# Sequential variants of a minibinder against the helicase C-terminal domain of cowpea chlorotic mottle virus replication protein 1a

Target, the (+)RNA virus helicase C-terminal domain of replication protein 1a: TETWRCPQDVISAVQTLKRGGNRTSKYLGWKSHSKVSRSISHKEIASPLQVTLSREKFYLTMTQADKAALVSRAKDFPELDKAWIEKHIKTVHEAQGVSVDHAVLVRLKSTKCDLFKTEEYCLVALTRHKITFEYLYVGMLSGDLIFRSIS

Starting minibinder: GPLRPPEAVLAEWARLARGERAAPDESELAHAAGKVMFFLSFSPIEERDRPRLQRISSRIFERLERAHARRSQ

Modelled complex:
């Protein structure tokens, strides 16, 4: 049985990722050792202009296109320099093995992105944070496993 | 103990990364990318294998990104 330092609601969300599957259940034995019970929120946004970047948060995207859009948005915050941007804005692919207090997954341009339908990428996205996770997205995406697991 | 992918699986991932065969469809690339990502993220792997697996993972992801870009045109 694998033991996780993720918040308790993350373990519940991860188990929902496999709901459509059978007893395959690489996640059934996972248990949280965190005292944080509720860490996850989501919000539909109209555009990148509604993303307010905070210095303490780590920003994730599924695609390089969305990463580039978010890096462009970061230029609207002159206090966030190039070094900060490089460290705190990454794709989920690039964020493998990273653990942070506050993670924000942002979906902007990726309207047909297969990675939101790819269980393993969604799992990595949901398990980076220790305290809070926010999912900010433009429009509904058919088959979005992140939205399904957390809503 | 440390885990290694079965040789046939590793060979298939390496071929996808190198592009030595006709490009598989986007679903095949996404599936492979997910499997390598899961292995790297959640398995107790032999650490000397990590750089190669990371390179394979990154190359498959790059191919997937190009396929997505072409579909958008």
């Amino acid at each position: 049985t694998e033991t996780w330092r993720c918040p308790q609601d993350v373990i519940s969300a991860v188990q929902t990722l496999k709901r459509g599957g059978n007893r395959t259940s690489k996640y059934l034995g996972w248990k949280s050792h965190s005292k944080v019970s509720r860490s996850i929120s989501h919000k539909e946004i109209a555009s990148p202009l509604q993303v307010t970047l905070s210095r303490e948060k780590f920003y994730l995207t599924m695609t390089q296109a969305d990463k580039a859009a978010l890096v462009s948005r970061a230029k609207d915050f002159p206090e966030l320099d190039k070094a900060w941007i490089e460290k705190h804005i990454k794709t989920v692919h690039e964020a493998q093995g990273v653990s942070v207090d506050h993670a924000v997954l942002v979906r902007l341009k990726s309207t047909k992105c297969d990675l939101f339908k790819t269980e393993e990428y969604c799992l990595v996205a949901l398990t980076r944070h220790k305290i809070t996770f926010e999912y900010l997205y433009v429009g509904m995406l058919s088959g979005d496993l992140i939205f399904r697991s957390i809503s | 103990g440390p885990l290694r992918p079965p040789e046939a699986v590793l060979a298939e991932w390496a071929r996808l990364a190198r592009g030595e065969r006709a490009a598989p469809d986007e679903s095949e690339l996404a599936h492979a990318a997910g499997k390598v990502m899961f292995f790297l993220s959640f398995s107790p792997i032999e650490e000397r294998d990590r750089p190669r697996l990371q390179r394979i993972s990154s190359r498959i992801f790059e191919r997937l990104e190009r396929a997505h870009a072409r579909r958008s045109q």

Every structure and every outcome described here is computed by a model; none has been measured in an experiment.

## 1. R71->A

The first template is the starting design, and this variant makes one replacement in helix 3 of the binder, R71->A. Predicted affinity is essentially unchanged, so the template stays as it is. In the template, the R71 side chain hydrogen-bonds to the backbone of the target's K112 and lies against that residue. Alanine has no polar group to make the bond and leaves only a slight contact. The even result suggests that this contact contributes little to predicted binding here.

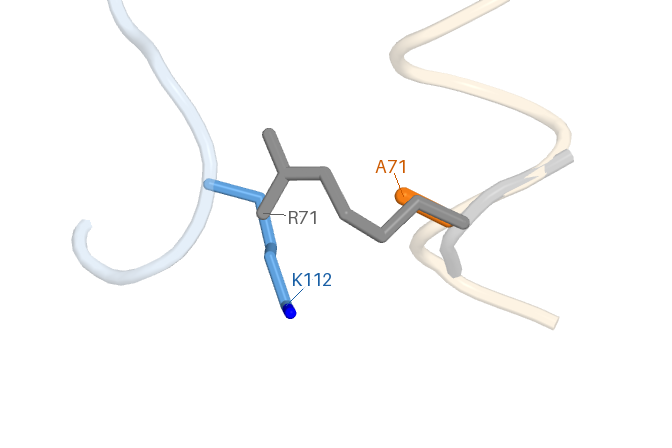
Close-up of R71->A, with the old side chain in gray, the new one in orange and the target's K112 in blue. Here and below, any dashes link polar atoms that lie close in one sampled model; the text counts only contacts that most of the models share.

## 2. A30->L and S41->Y

Two replacements in binder helix 2 are made together, A30->L and S41->Y. The predicted effect is strongly negative, and neither is kept. In the template, A30 makes slight contact with the target's D114 and T118, and S41 does the same with the target's Q96 and V124. The model finds no dependable placement for the variant, so there are no new contacts to read. Both new side chains are much larger, and crowding is a possible reason, but the pair cannot be separated.

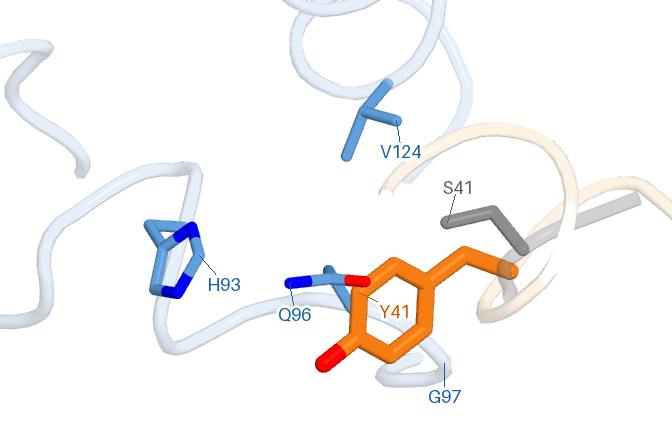
S41->Y laid onto the template's pose, near the target's H93, Q96, G97 and V124.

## 3. S41->N and F61->W

This variant combines S41->N in helix 2 with F61->W in helix 3. Together they are expected to enhance affinity by a large margin, and both are carried into the new template. S41 only grazes the target's Q96 and V124, whereas N41 hydrogen-bonds to Q96 and rests against it. F61 sits against the target's H93 and Y121; W61 keeps both and adds T91. Elsewhere, the binder's M37 loses its contact with H93. A polar partner for Q96 and a broader aromatic surface plausibly both help, though their shares are unknown.

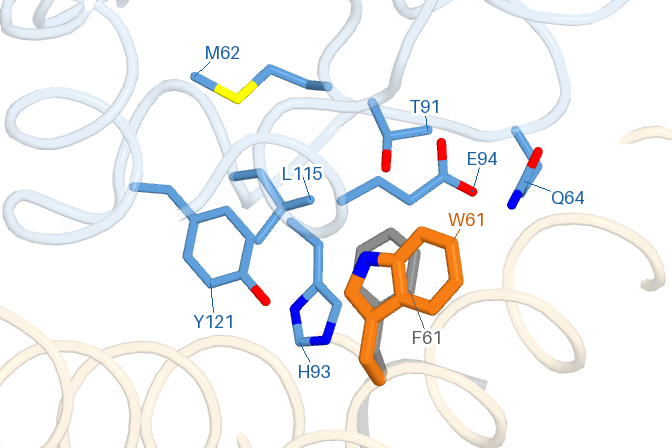
Close-up of F61->W, with the target's M62, Q64, T91, H93, E94, L115 and Y121.

## 4. F38->A and N41->H

Two helix 2 positions change, F38->A and N41->H. Predicted affinity decreases sharply, and the template is retained. There, F38 lies against the target's K26, Y27, E120 and L123, while N41 keeps its hydrogen bond to Q96. The variant has no reliable modelled pose. Alanine is far too small to replace the phenyl ring's contacts, which may account for part of the loss, but the histidine's role is not isolated.

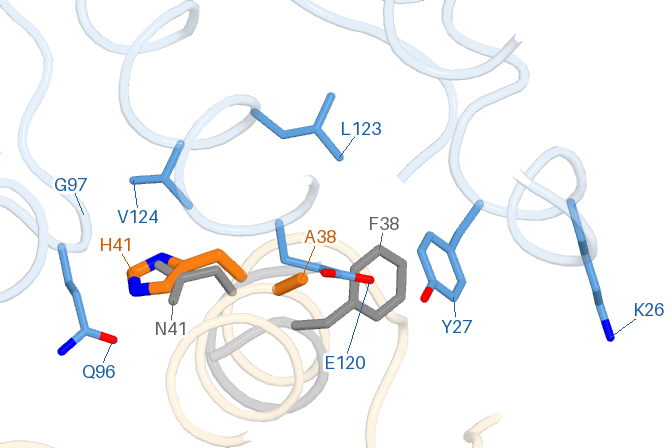
Close-up of F38->A and N41->H, with the target's K26, Y27, Q96, G97, E120, L123 and V124.

## 5. M37->F and L64->Y

M37->F in helix 2 is paired with L64->Y in helix 3. The pair is expected to hurt, though not drastically, and is dropped. M37 touches the target's Q96, Y121 and V124; F37 keeps these and adds V92, H93 and E120. L64 rests on the target's L115, and Y64 adds D114, including a hydrogen bond to its backbone. The binder's N41 also gains V124, while H68 loses T63. Contacts mostly increase, so they do not explain the decline.

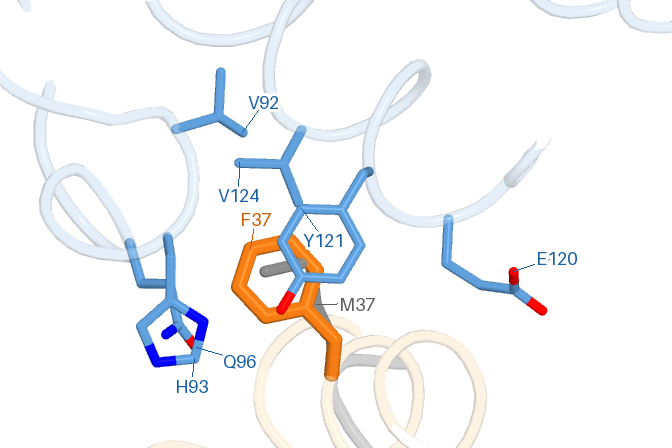
Close-up of M37->F, with the target's V92, H93, Q96, E120, Y121 and V124.

## 6. F38->I and R71->S

This variant joins F38->I in helix 2 to R71->S in helix 3. The predicted effect is negative, and large; the template does not change. F38 begins with its contacts to the target's K26, Y27, E120 and L123, and R71 with a hydrogen bond to the backbone of K112. No trustworthy pose emerges for the variant. Isoleucine is greasy but not aromatic, a possible weakness at this site, yet the serine change happens alongside it and the blame stays shared.

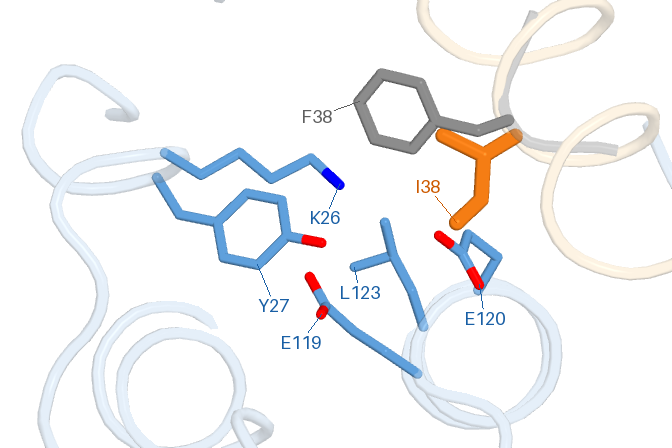
F38->I laid onto the template's pose, near the target's K26, Y27, E119, E120 and L123.

## 7. K35->R

A single replacement, K35->R, is made in helix 2. It is expected to reduce affinity greatly, and lysine stays. K35 forms a salt bridge with the target's E120 while sitting near the like-charged K26. R35 makes only slight contact with E120, and the salt bridge is gone. Since arginine is also positive, charge alone does not seem sufficient; its bulkier head group may suit this spot less well.

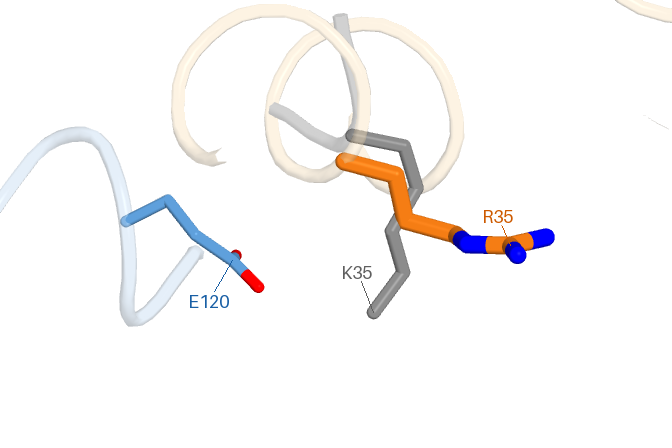
Close-up of K35->R beside the target's E120.

## 8. G34->F and F42->L

Helix 2 takes two replacements, G34->F and F42->L. Predicted affinity falls steeply, and the template carries on without them. G34 lightly touches the target's T118, E120 and Y121. F42 nestles among the target's W4, W30, L123 and V124. The variant yields no pose that can be trusted. Adding a ring where there was no side chain and removing one from a largely hydrophobic site could each be harmful, but the test does not tell them apart.

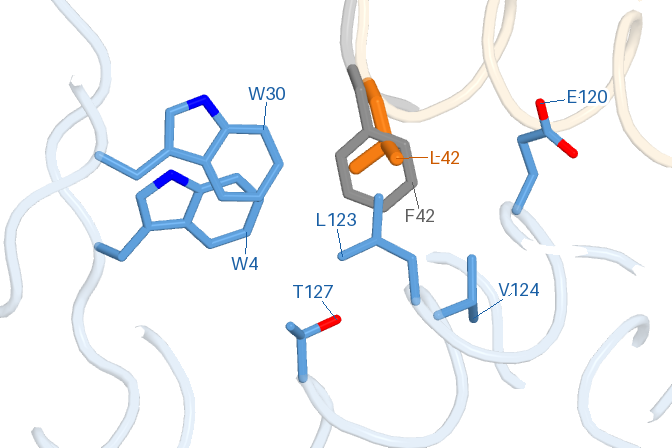
F42->L laid onto the template's pose, near the target's W4, W30, E120, L123, V124 and T127.

## 9. S58->P

Here S58->P is the only replacement, in helix 3. The predicted effect is heavily negative, and serine is kept. The residue itself gives few clues: both S58 and P58 make just slight contact with the target's H93. Elsewhere, the binder's F38 loses Y27, and H68 exchanges T63 for C113. Proline lacks the backbone hydrogen that helices normally use, so a disturbed helix is a likely reason.

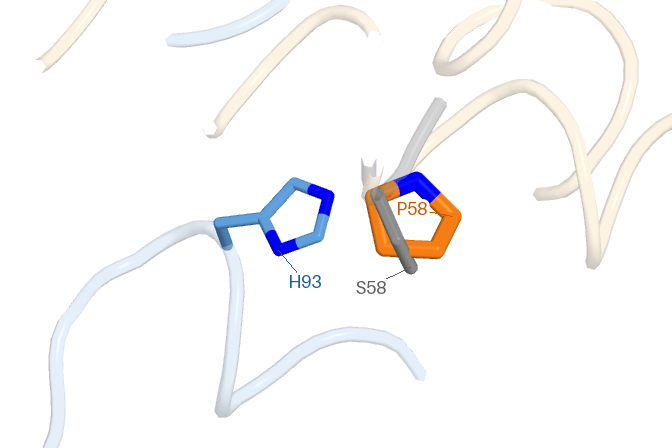
Close-up of S58->P beside the target's H93.

## 10. F38->L

F38->L is tested alone in helix 2. It is expected to hurt badly, and phenylalanine remains in the template. F38 contacts the target's K26, Y27, E120 and L123; with leucine, the model offers no firm placement to compare. Because nothing else changes, the loss belongs to this replacement. Leucine is hydrophobic too, which suggests that the aromatic ring itself matters.

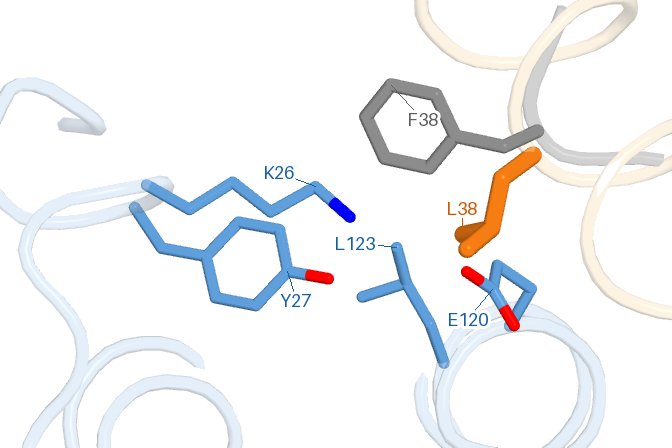
F38->L laid onto the template's pose, near the target's K26, Y27, E120 and L123.

## 11. N41->T and S57->Q

N41->T in helix 2 is combined with S57->Q in helix 3. Predicted affinity decreases, and both replacements are set aside. T41 loses the hydrogen bond to the target's Q96, keeping only faint contact with Q96, V124 and R128. Q57, by contrast, improves on the slight touch S57 has with H93: it rests against H93 and hydrogen-bonds to Q96. That gain does not offset the overall decline, which may reflect threonine's shorter polar reach.

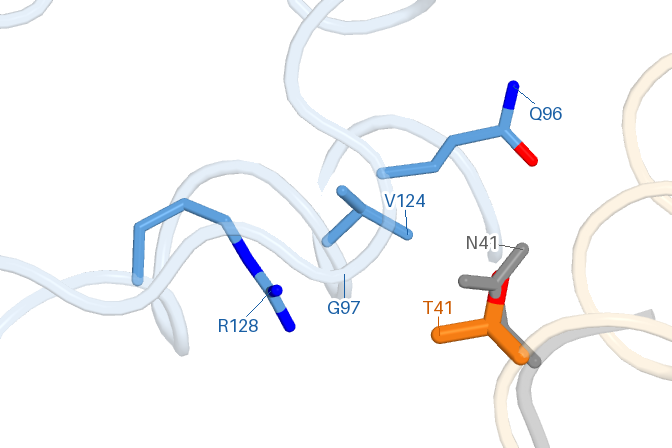
Close-up of N41->T, with the target's Q96, G97, V124 and R128.

## 12. F38->L and L40->Q

This variant repeats F38->L and adds L40->Q, also in helix 2. The result is a large predicted loss, so the template stands. F38 has the same four target neighbours as before, K26, Y27, E120 and L123, and L40 only skims Q96. No pose is reliable enough to show new contacts. F38->L is already strongly unfavorable alone, which probably suffices here; what L40->Q adds cannot be seen.

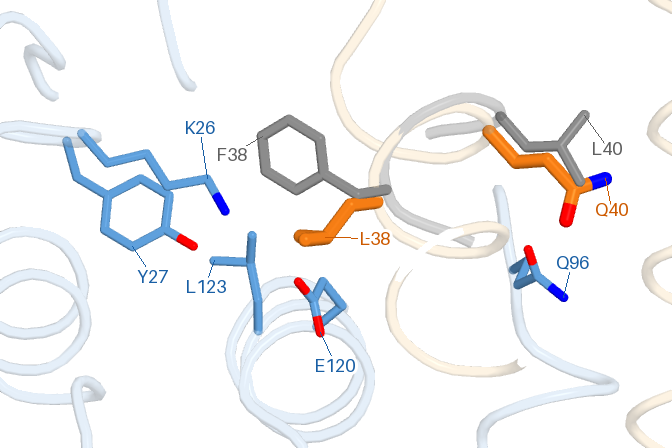
F38->L and L40->Q laid onto the template's pose, near the target's K26, Y27, Q96, E120 and L123.

## 13. A33->L

One helix 2 residue changes, A33->L. The predicted effect is positive, and L33 enters the template alongside N41 and W61. Both A33 and L33 rest against the target's Y121, but leucine offers more hydrophobic surface, a plausible source of the gain. Around it, the binder's M37 regains H93, and N41 gains V124 and a hydrogen bond to the backbone of G97. In exchange, F38 loses Y27, F42 loses W4 and W61 loses Y121.

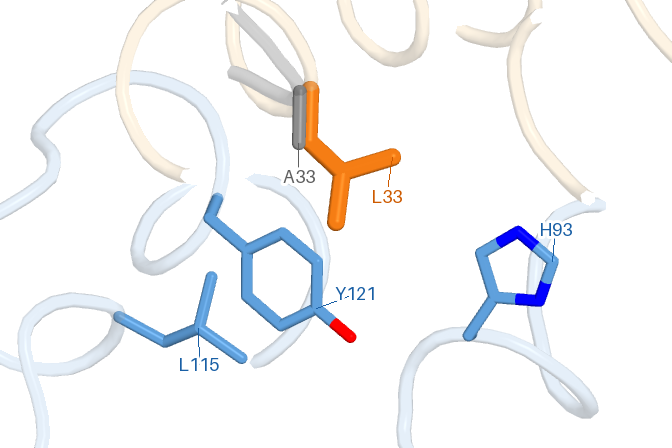
Close-up of A33->L, with the target's H93, L115 and Y121.

## 14. L33->D and S57->G

L33->D in helix 2 comes with S57->G in helix 3. Affinity is predicted to drop severely, and L33 and S57 are retained. In the template, L33 lies on the target's Y121, while S57 hydrogen-bonds to H93 through both its backbone and its side chain. The variant's pose is too uncertain to interpret. A charged aspartate is a poor substitute for a hydrophobic contact, and glycine removes a polar side chain; either or both could contribute.

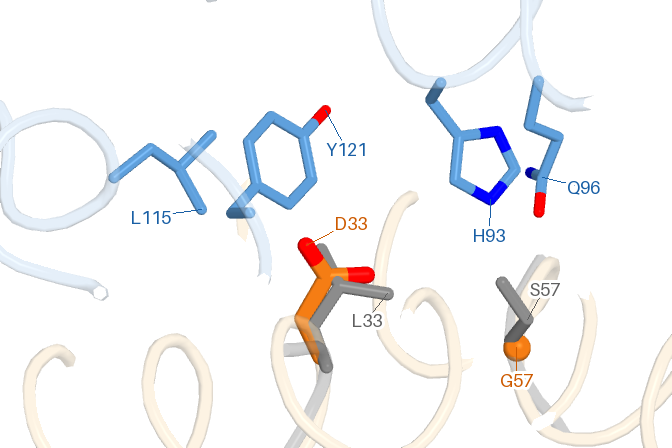
L33->D and S57->G laid onto the template's pose, near the target's H93, Q96, L115 and Y121.

## 15. F38->W and E65->R

F38->W in helix 2 is introduced with E65->R in helix 3. The pair is expected to reduce affinity strongly and goes no further. F38 now contacts the target's W30, E120 and L123. E65 lies along T63 and Q64 and hydrogen-bonds to the backbone of Q64. The model gives no secure pose for the variant. Tryptophan may be too large for the site, but the charge reversal at position 65 is an equally open explanation.

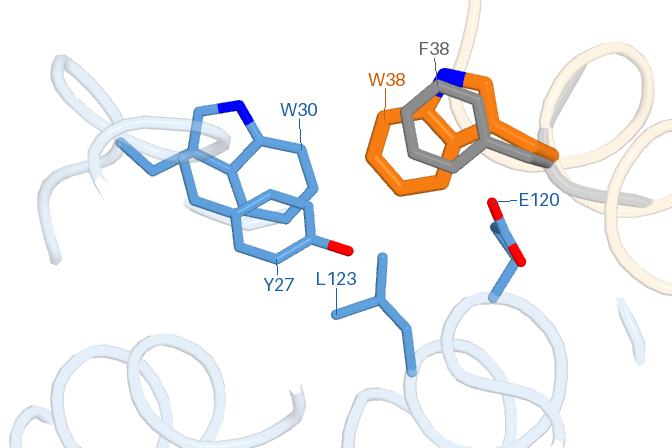
F38->W laid onto the template's pose, near the target's Y27, W30, E120 and L123.

## 16. F38->L

F38->L returns as a lone replacement, now in the template containing L33. Once more the predicted effect is strongly negative, and F38 is kept. This time the contacts are visible: leucine touches the target's K26 and E120 but no longer reaches W30 or L123. Losing these two hydrophobic neighbours is consistent with the need for a larger, aromatic side chain.

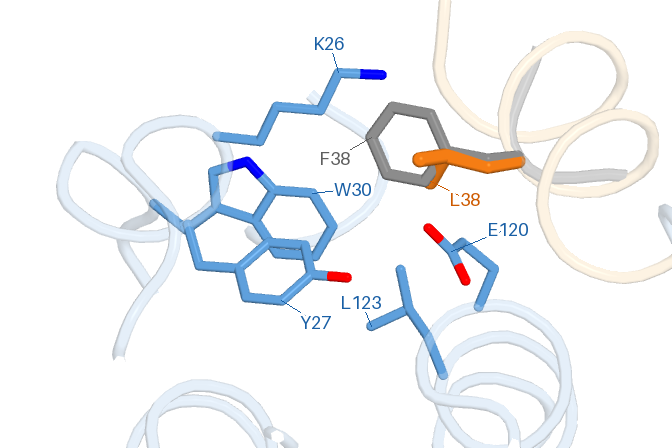
Close-up of F38->L, with the target's K26, Y27, W30, E120 and L123.

## 17. L33->Y and F42->L

Two helix 2 residues are replaced, L33->Y and F42->L. Predicted affinity decreases by a wide margin, leaving the template unaltered. L33 sits on the target's Y121, and F42 contacts T3, W30, L123, V124 and T127. No credible pose is available for the variant. Leucine at 42 gives up an aromatic ring and tyrosine at 33 brings in a polar hydroxyl, but which one matters more is unresolved.

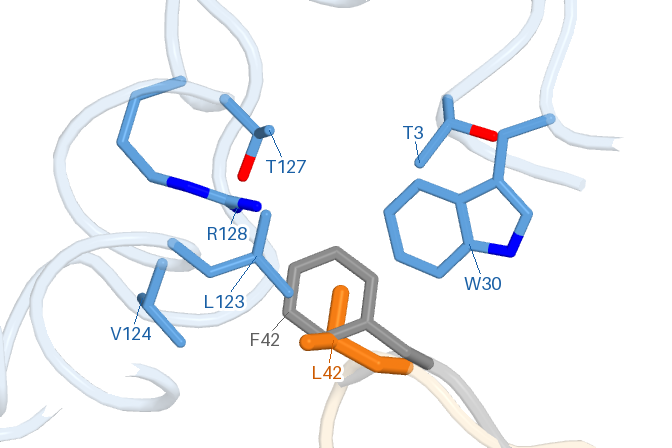
F42->L laid onto the template's pose, near the target's T3, W30, L123, V124, T127 and R128.

## 18. L64->G and E65->D

Neighbouring helix 3 residues change together, L64->G and E65->D. The pair is expected to help, and both join the template. G64 gives up the contact L64 has with the target's L115. D65 preserves the hydrogen bond to the backbone of Q64 and still touches Q64, though it loses T63. Nearby, the binder's W61 regains Y121, and H68 gains C113 and a hydrogen bond to the backbone of K112; N41 loses its bond to the backbone of G97. The regained contacts may outweigh the lost ones, but neither replacement can be credited alone.

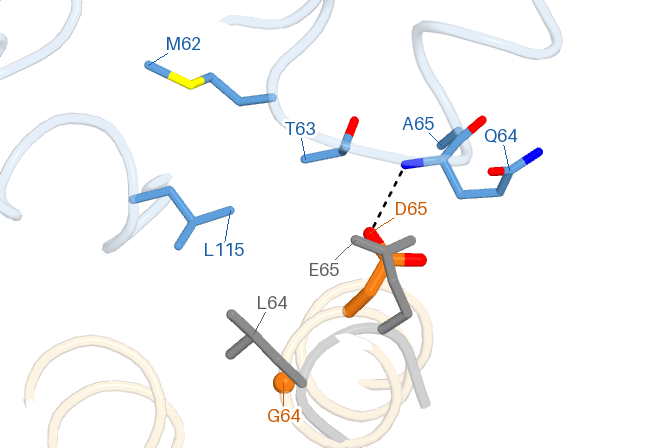
Close-up of L64->G and E65->D, with the target's M62, T63, Q64, A65 and L115.

## Overall best design and what the target favors

The last template is the best design overall, predicted to be far better than the start. It carries A33->L, S41->N, F61->W, L64->G and E65->D.

Best design: GPLRPPEAVLAEWARLARGERAAPDESELAHALGKVMFFLNFSPIEERDRPRLQRISSRIWERGDRAHARRSQ

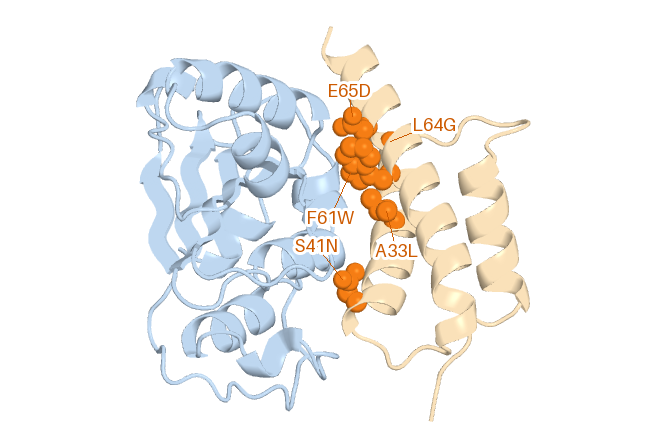
The whole final complex, with the target in pale blue, the binder in pale orange and the side chains that differ from the start as orange spheres.

The predictions favor a binder whose helix 2 presents hydrophobic and aromatic side chains to this target. Position 38 is the clearest case: phenylalanine meets the target's K26, E120 and L123, and leucine alone fails in two templates. Alanine, isoleucine and tryptophan also fare badly there, though always with a second replacement. Phenylalanine at 42, against E2, W30, L123 and V124, looks similarly valuable, but leucine is never tried there alone. Position 33 favors leucine over alanine beside Y121; aspartate and tyrosine appear only in losing pairs.

Polar contacts need the right side chain, not just the right charge. Lysine at 35 pairs with E120, and arginine is a poor stand-in. Asparagine at 41 suits Q96, with histidine and threonine less favored in paired tests.

On helix 3, tryptophan at 61 spans Q64, T91, H93 and Y121, and aspartate at 65 holds the backbone of Q64; both arrive in successful pairs, so their separate worth is uncertain. Arginine at 71 seems dispensable, at least in the starting design. Proline at 58 is best avoided, as are bulky additions at 30 and 34, although the evidence on those two is shared with other changes.